Side-chain changes in a minibinder against a stress-response A/B barrel protein

The target is a stress-response A/B barrel domain-containing protein from Actinomycetes: MSVLHNVLIRWAPETPAAHRDRARGIARGLAQRIVGIEWLVEGPSVSPEGLEDGFDYALSMSFTDEAARDNYLPHPAHQELVALFADGAIEKVVVYDLVA

The starting minibinder is: SLREKKERYKRLLIKFFARKTGLSEEDAEEFLEEIGLRYIMALAESALRKMSSDEEIEEFAREFVEIYTGAGPDKLRRRIEAFLRRKRRRRSQ

Backbone model:
Amino acid sequence: MSVLHNVLIRWAPETPAAHRDRARGIARGLAQRIVGIEWLVEGPSVSPEGLEDGFDYALSMSFTDEAARDNYLPHPAHQELVALFADGAIEKVVVYDLVA
Amino acid sequence: SLREKKERYKRLLIKFFARKTGLSEEDAEEFLEEIGLRYIMALAESALRKMSSDEEIEEFAREFVEIYTGAGPDKLRRRIEAFLRRKRRRRSQ
Repeated sequence: MSVLHNVLIRWAPETPAAHRDRARGIARGLAQRIVGIEWLVEGPSVSPEGLEDGFDYALSMSFTDEAARDNYLPHPAHQELVALFADGAIEKVVVYDLVA
Repeated sequence: SLREKKERYKRLLIKFFARKTGLSEEDAEEFLEEIGLRYIMALAESALRKMSSDEEIEEFAREFVEIYTGAGPDKLRRRIEAFLRRKRRRRSQ
């Protein structure tokens, strides 16, 4: 059973575009560095409904199974992304995983 | 418990960061709070839930500190210096 891992980020208002771009670059590279990611998409909301509650970035990926998702969480490549989020860059994060 | 694992991870982050940077643990904690320790803890929670030993948690904390401090050492040094200058000003008031 695939596991969908969804992360919503609300950037802090003053987070520079260069910092956001660096985080996005790391996010886009995760599938090549971490075994068990079936696909990965990331980017800003394109919803016409305007119900983002200020969240302006999403990272979504599918894992082959729960074990692959569990191995991803402590993986050094993922921790590089966490370090960029921790550098004063985010106002809020929501994580939502579901079975697909 | 997850509460105990989170507290241990947090204490280890502070300890290893202090050791790596030369800051006191008090200053390291305050600095980490400024950069977003609550977000580090939130993003770590799912991984911590799956860890069953103190050794796993310790390595997880050590690895994060190595990654963070190694990503931009000159930038980090300047941020720490600015933090310490602000703290000295607060003390003199």

The site is largely helical. Target residues L73, P74, P76, V82, A83 and A86 form a nonpolar surface that continues to I90 and V93, with the acidic D70 and D87 alongside. Binder helices 3 and 4 cover this surface, while helices 2 and 5 reach the target loop containing D87 and G88.

All structures and outcomes here are computed, and none comes from an assay. Each mutant of the binder is built on and compared with the reference, meaning the best design so far, which at first is the starting sequence.

1. We begin with Y39D and F64M, which together are predicted to reduce binding. In the reference, binder Y39 on helix 3 lies against target I90, K92 and V93 and hydrogen-bonds to the backbone of E91. Binder F64 on helix 4 covers target V82 and A83. The mutant cannot be placed reliably on the target, so its contacts are unknown. Losing both aromatic rings may remove too much packing, but neither mutation can be blamed alone. The reference stays.

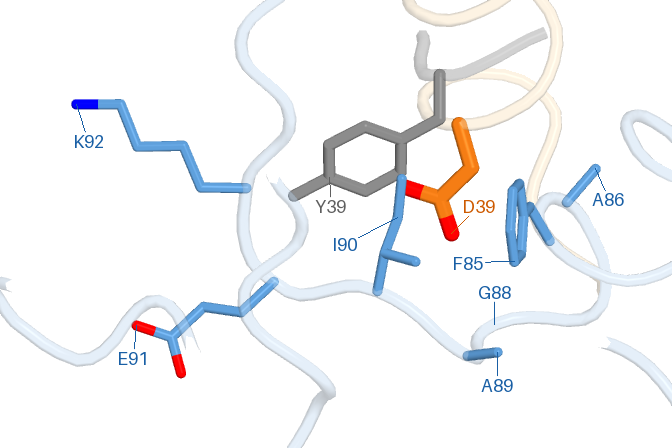
Y39D near target I90, E91 and K92, with the old side chain in gray, the new one in orange and target residues in blue. These views use one predicted model apiece and draw its polar contacts as dashes; the discussion ignores those that don't recur across predictions.

2. In the modelled complex, the A71I mutant binds more favorably than the reference. The alanine on binder helix 4 only grazes target R22. Isoleucine reaches target L84, and a hydrogen bond involving the backbone now links this position to target R22. The larger, branched side chain probably covers nonpolar surface that a methyl group cannot reach. This mutant becomes the reference.

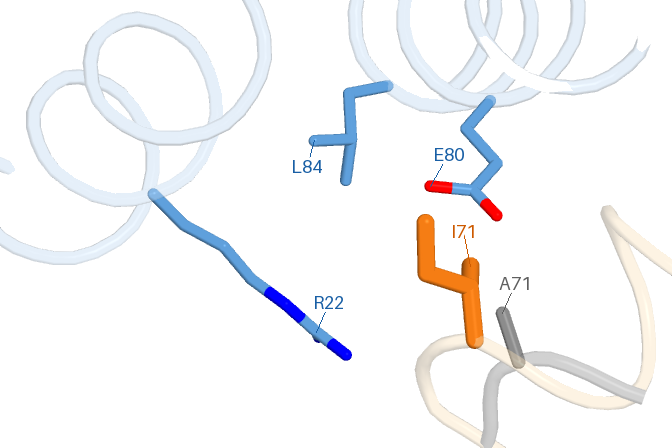
A71I with target R22, E80 and L84.

3. After I35N and E63N, the binder is expected to match the reference in affinity. On helix 2, binder residue 35 loses its main-chain hydrogen bond with target G88 and only brushes that residue and A86. On helix 4, residue 63 gives up its contact with target P76. The hydrogen bond from binder Y68 to target D87 also goes. These contacts appear to contribute little overall, and neither mutation is kept.

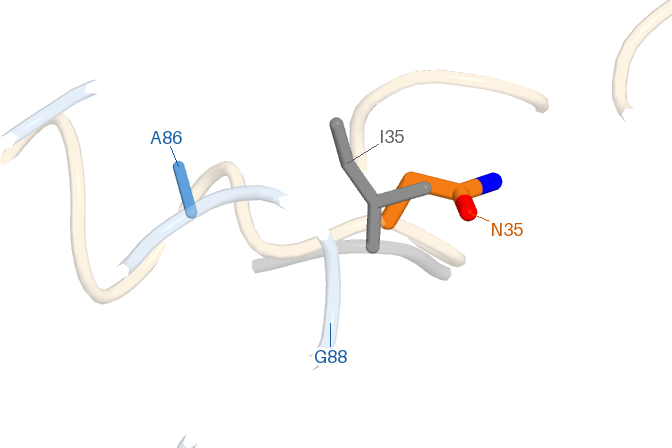
I35N beside target A86 and G88.

4. If we introduce Y39A, the prediction is steady binding. Alanine on helix 3 still meets target I90, but lacks the tyrosine's contact with target V93 and its hydrogen bond to the E91 backbone. Meanwhile, binder L43 gains target F85 and V93, and binder S46 settles against target L73. Neighbors along the helix may therefore compensate for the missing ring. The reference retains Y39.

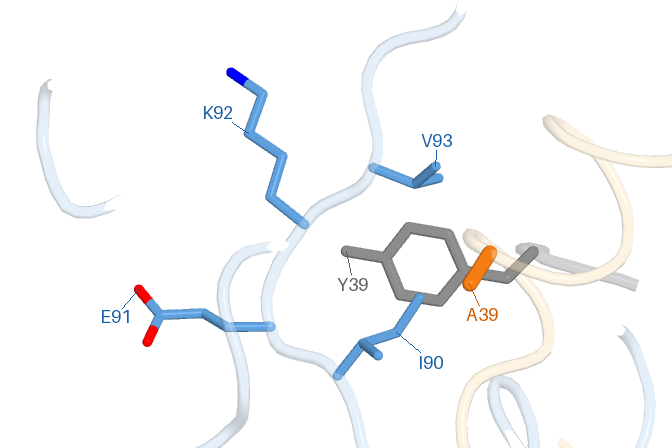
Y39A with target I90, E91, K92 and V93.

5. Should I71E and G72W be made, recognition of the target is predicted to deteriorate. Glutamate at binder position 71 forms a salt bridge with target R22, but loses the packing against L84 and sits near the like charge of target E80. Tryptophan in the adjoining binder loop rests on target R22. Repulsion and lost nonpolar contact plausibly outweigh these additions, although replacing a flexible loop glycine could also be costly. Both mutations are dropped.

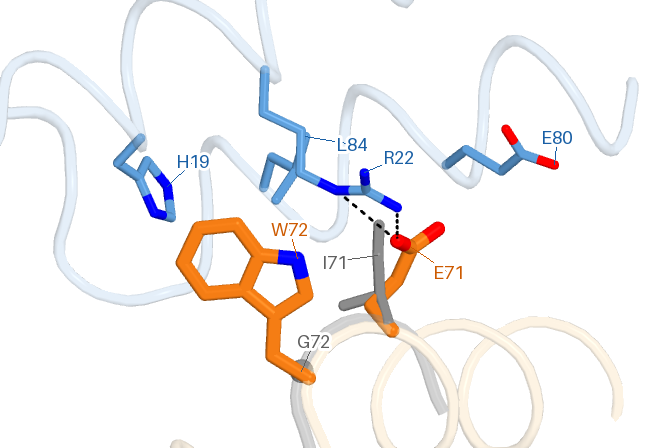
I71E and G72W among target H19, R22, E80 and L84.

6. For I35S, computed binding is steady. Serine on helix 2 only skims target A86, D87 and G88, and the main-chain hydrogen bond with G88 disappears. Binder Y68 loses its hydrogen bond to target D87, while binder F64 gains contact with target Q79. As with asparagine, a small polar residue seems acceptable here. The reference is unchanged.

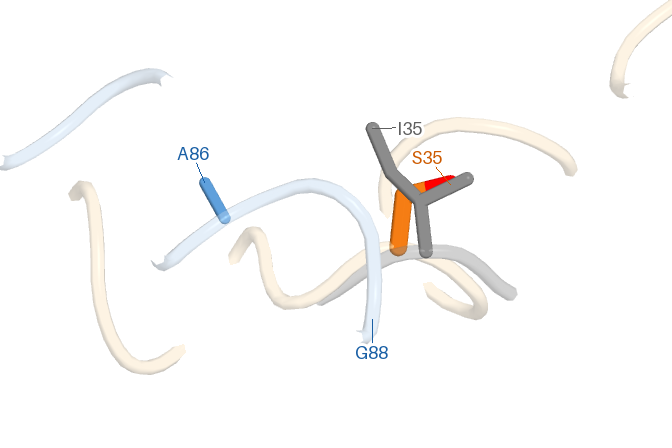
I35S next to target A86 and G88.

7. Next comes G36Y, and the predicted call is reduced binding. This glycine, in the loop between binder helices 2 and 3, makes only faint contact with target A86. Tyrosine leans on target G88, and binder I35 loses its backbone hydrogen bond to that residue. Earlier mutants lose the same bond without penalty, so a likelier cause is that the loop needs glycine's small size or backbone freedom. G36 stays.

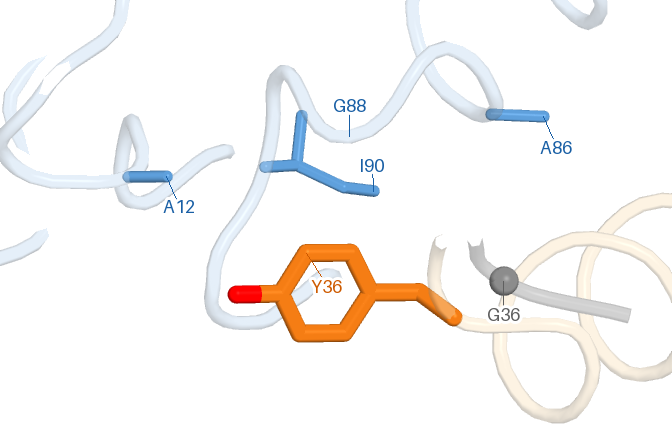
G36Y with target A12, A86, G88 and I90.

8. Modelled with the target, the S92R mutant binds about as favorably as the reference. Position 92 lies on helix 5, near the binder's C-terminus, and neither serine nor arginine makes lasting contact with the target. The added positive charge apparently has no partner within reach, and the mutation is not carried forward.

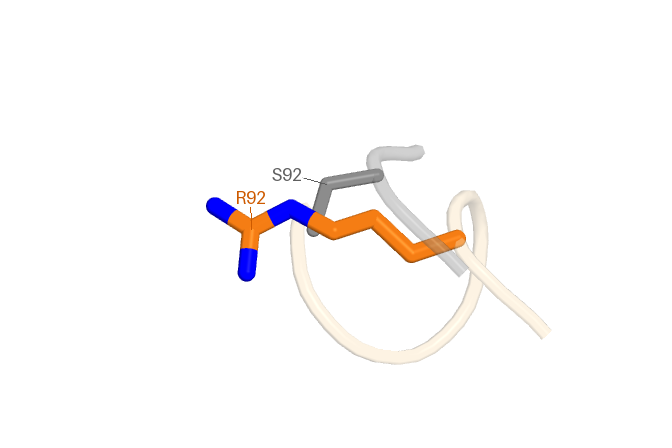
S92R, with no target residue close enough to be drawn.

9. After L43F and K75R, the binder shows a large predicted gain in affinity over the reference. On helix 3, leucine contacts target V82, whereas phenylalanine spans V82, F85 and V93. On helix 5, arginine preserves the lysine's salt bridge with target D87 and lies against target H19 and D87, in place of a hydrogen bond to H19. Binder I35 also gains contact with target D87, while binder R79 loses a hydrogen bond to its backbone. A broad ring suits the nonpolar patch, and arginine offers extra surface with the same charge, so either or both could be responsible. The double mutant becomes the reference.

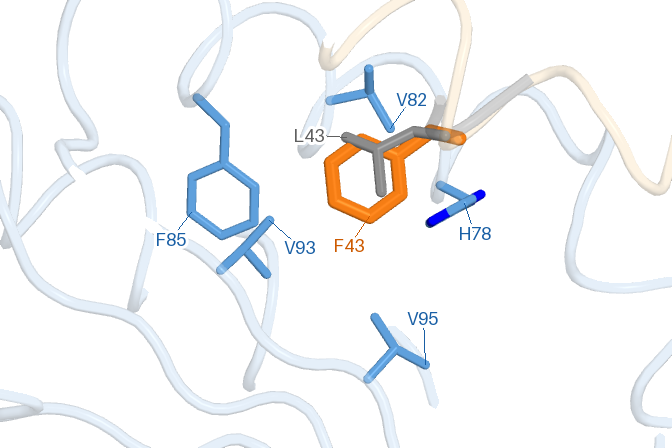
L43F with target H78, V82, F85, V93 and V95.

10. If we introduce I35W, we see steady binding in the prediction. Tryptophan on helix 2 keeps the main-chain hydrogen bond with target G88 but loses the isoleucine's packing against A86 and D87. Binder Y68 picks up target A86 and loses its hydrogen bond to D87. With both small and bulky replacements tolerated, this side chain seems to matter little. I35 remains.

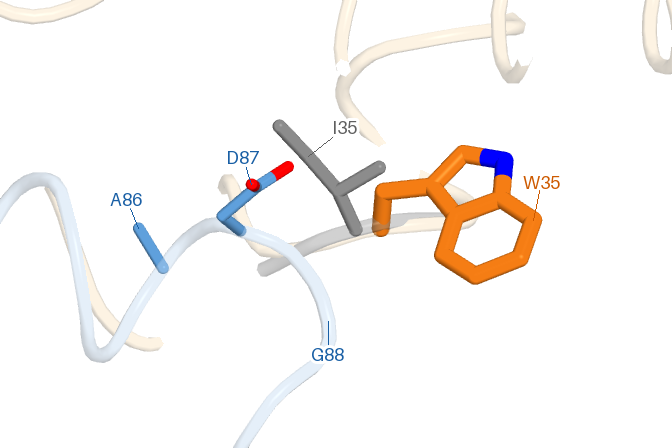
I35W beside target A86, D87 and G88.

11. Should S46G be made, recognition of the target is expected to improve greatly. Serine and glycine at this helix 3 position both make only glancing contact with target L73, and the one other change is that binder I35 loses contact with target D87. The contacts do not explain the gain. Removing the side chain might let the helix seat more comfortably, but that is conjecture. S46G joins the reference.

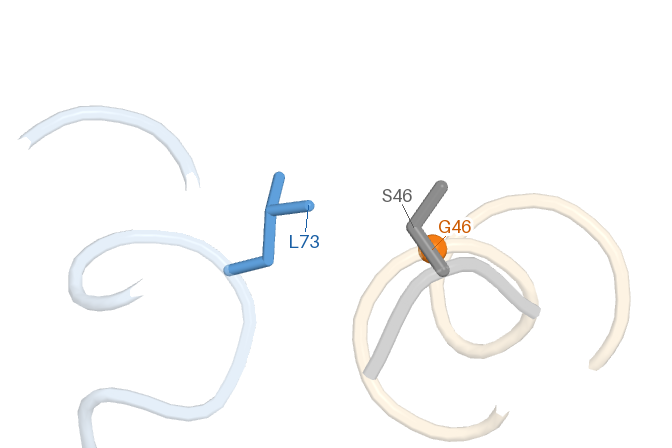
S46G opposite target L73.

12. For Y39E, predicted binding holds level. Glutamate on helix 3 keeps contact with target I90 and adds A86, while giving up V93 and the hydrogen bond to the E91 backbone. Binder R79 regains a hydrogen bond to the backbone of target D87. Glutamate's methylene groups may supply enough packing, and its tolerance suggests that negative charge at position 39 need not explain the first mutant's loss. The reference is kept.

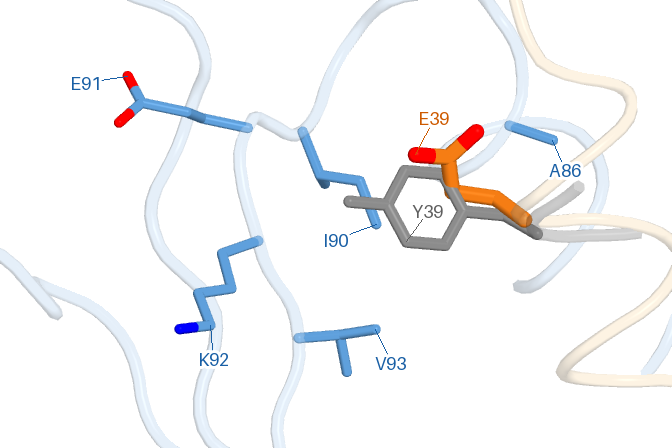
Y39E near target A86, I90, E91 and V93.

13. Turning to A47E, the predicted call is sharply reduced binding. Alanine on helix 3 fits against target L73 and P74, while glutamate retains only P74. Further along the helix, binder F43 loses target F85 and V93. Binder Y39 trades its hydrogen bond to the target E91 backbone for contacts with V82, F85 and A86. A long, charged side chain in a snug nonpolar spot probably disturbs the seating of the helix. A47 stays.

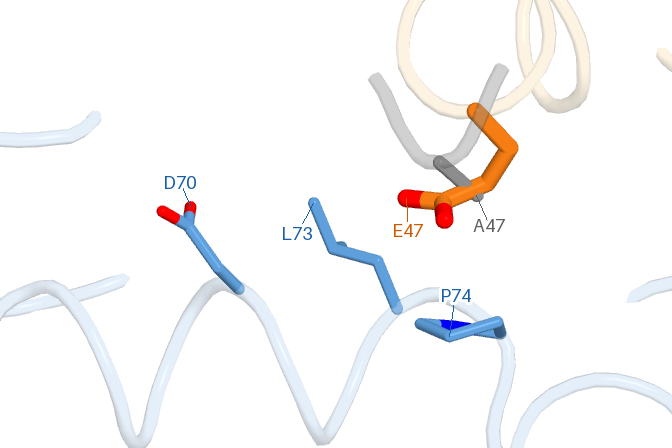
A47E with target D70, L73 and P74.

14. In the computed complex, the mutant carrying I67L and R79Y binds far less favorably than the reference. Isoleucine on helix 4 touches target P76, Q79 and E80, but leucine reaches only Q79. Tyrosine on helix 5 remains against target D87 but cannot form the arginine's salt bridge. Binder I71 shifts from target E80 to A83, and binder I35 gains target A86 and D87. Altered branching, lost charge pairing or both could account for the drop. Neither mutation is retained.

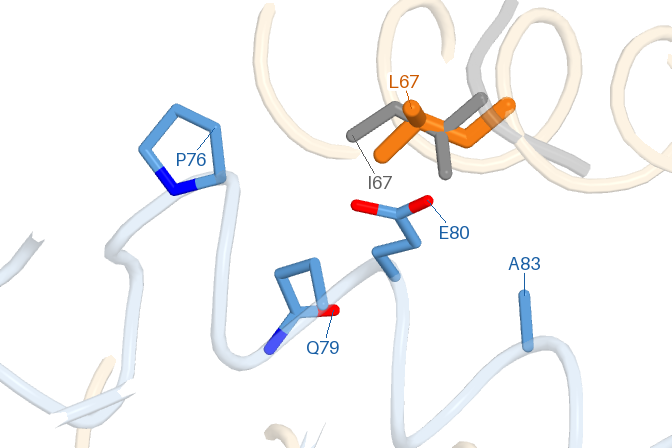
I67L among target P76, Q79, E80 and A83.

15. After E63M, the binder's predicted affinity is on a par with the reference. Glutamate on helix 4 sits at the fringe of target P74 and P76. Methionine makes fuller contact, with target P76 and Q79, and binder R79 adds a hydrogen bond to the target D87 backbone. Extra contact at what seems to be the rim of the site brings no clear benefit, so E63 remains.

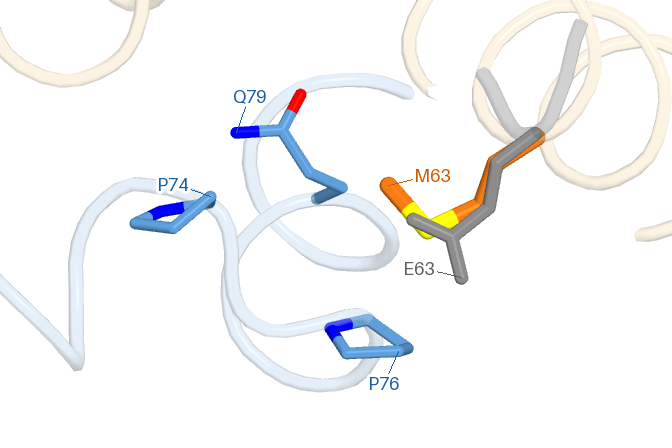
E63M with target P74, P76 and Q79.

16. If we introduce Y39I and Y68F, the prediction is tighter binding. Isoleucine on helix 3 keeps target I90 and gains F85 and A86, giving up V93 and the hydrogen bond to the E91 backbone. Phenylalanine on helix 4 keeps the packing against target A83 and D87 and adds A86, though it has no hydroxyl to bond with D87. Better nonpolar coverage around target A86 may outweigh the lost hydrogen bonds, but each mutation's share is unknown. Both enter the reference.

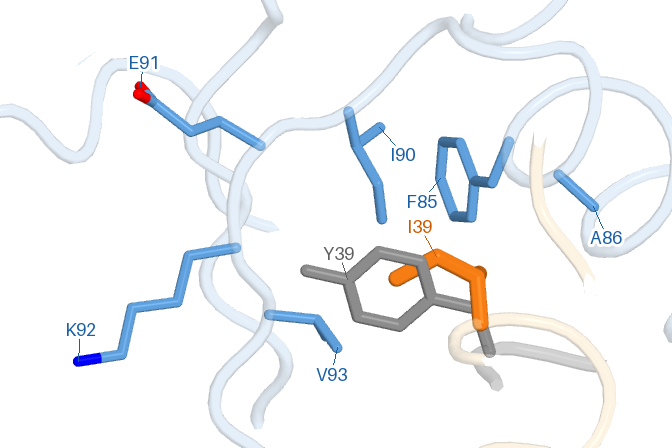
Y39I near target F85, A86, I90, E91 and V93.

17. With F64E, modelled recognition of the target deteriorates. The phenylalanine on helix 4 lies across target Q79, V82 and A83. Glutamate replaces this packing with a hydrogen bond to target Q79, and binder F60 gains a backbone hydrogen bond with the same residue. These polar links probably cannot repay the cost of removing a ring from nonpolar surface and putting a charge there. F64 is retained.

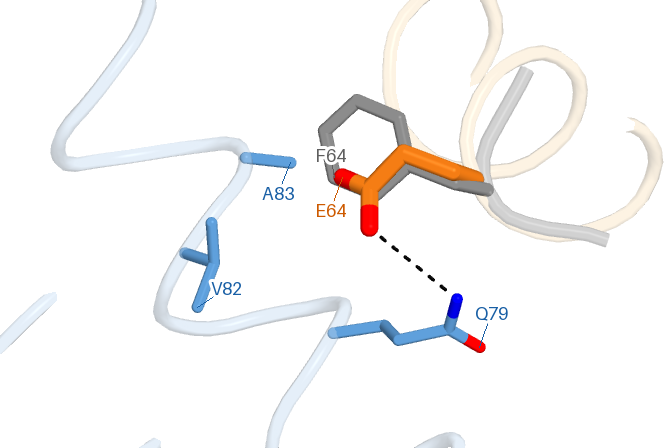
F64E with target Q79, V82 and A83.

18. For R79M, predicted binding is about the same. Methionine on helix 5 stays against target D87 without the salt bridge, and binder I35 gains contact with D87 too. This charge pair thus seems dispensable, perhaps because binder R75 also pairs with that aspartate. The loss in mutant 14 may owe more to I67L or to tyrosine's shape than to the missing charge. The reference keeps R79.

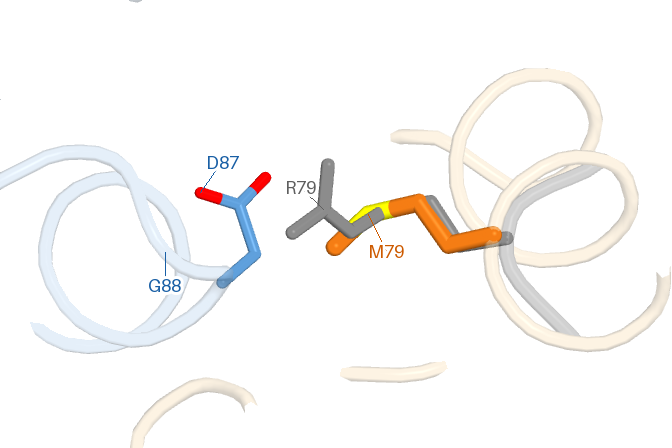
R79M beside target D87 and G88.

The best design overall is mutant 16, which carries Y39I, L43F, S46G, Y68F, A71I and K75R. It is predicted to bind far better than the start, and its interface is modelled with confidence. Its sequence is: SLREKKERYKRLLIKFFARKTGLSEEDAEEFLEEIGLRIIMAFAEGALRKMSSDEEIEEFAREFVEIFTGIGPDRLRRRIEAFLRRKRRRRSQ

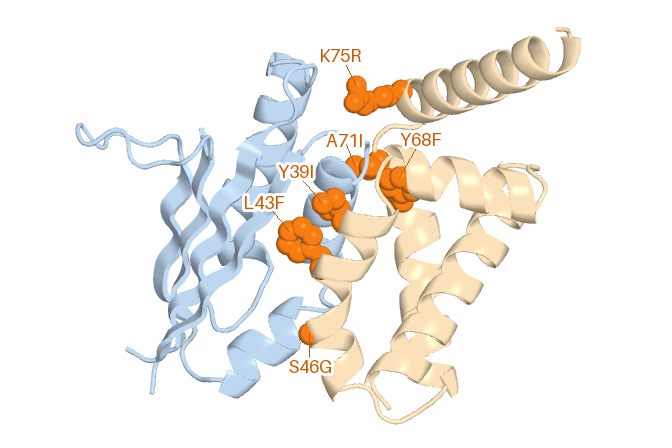
The whole final complex, with the target in pale blue, the binder in pale orange and the side chains that differ from the start as orange spheres.

Against this target, the predictions favor a closely fitted nonpolar face on binder helices 3 and 4. Aromatic rings suit its center, with F43 on target V82, F85 and V93, F64 on target Q79, V82 and A83, and F68 on target A83, A86 and D87. Isoleucines extend the face, with I39 toward target I90, I67 toward target P76 and E80, and I71 toward target L84. Support for I39, F43, I67 and F68 comes from paired mutations, so it is less direct. Opposite target L73 and P74, the predictions favor very small residues, namely glycine at binder position 46 and alanine at 47.

Around this face, the favored design pairs binder R75 with target D87 and binder K50 with target D70, although R75 is never tested alone and K50 is never varied. Binder positions 35, 63 and 92 tolerate the replacements tried, position 39 accepts alanine or glutamate, and position 79 accepts methionine. The predictions disfavor glutamate at binder positions 47 and 64, a bulky ring in place of the loop residue G36, and the pairs Y39D with F64M, I71E with G72W, and I67L with R79Y. In general, they favor preserving nonpolar fit over trading it for a new hydrogen bond or salt bridge.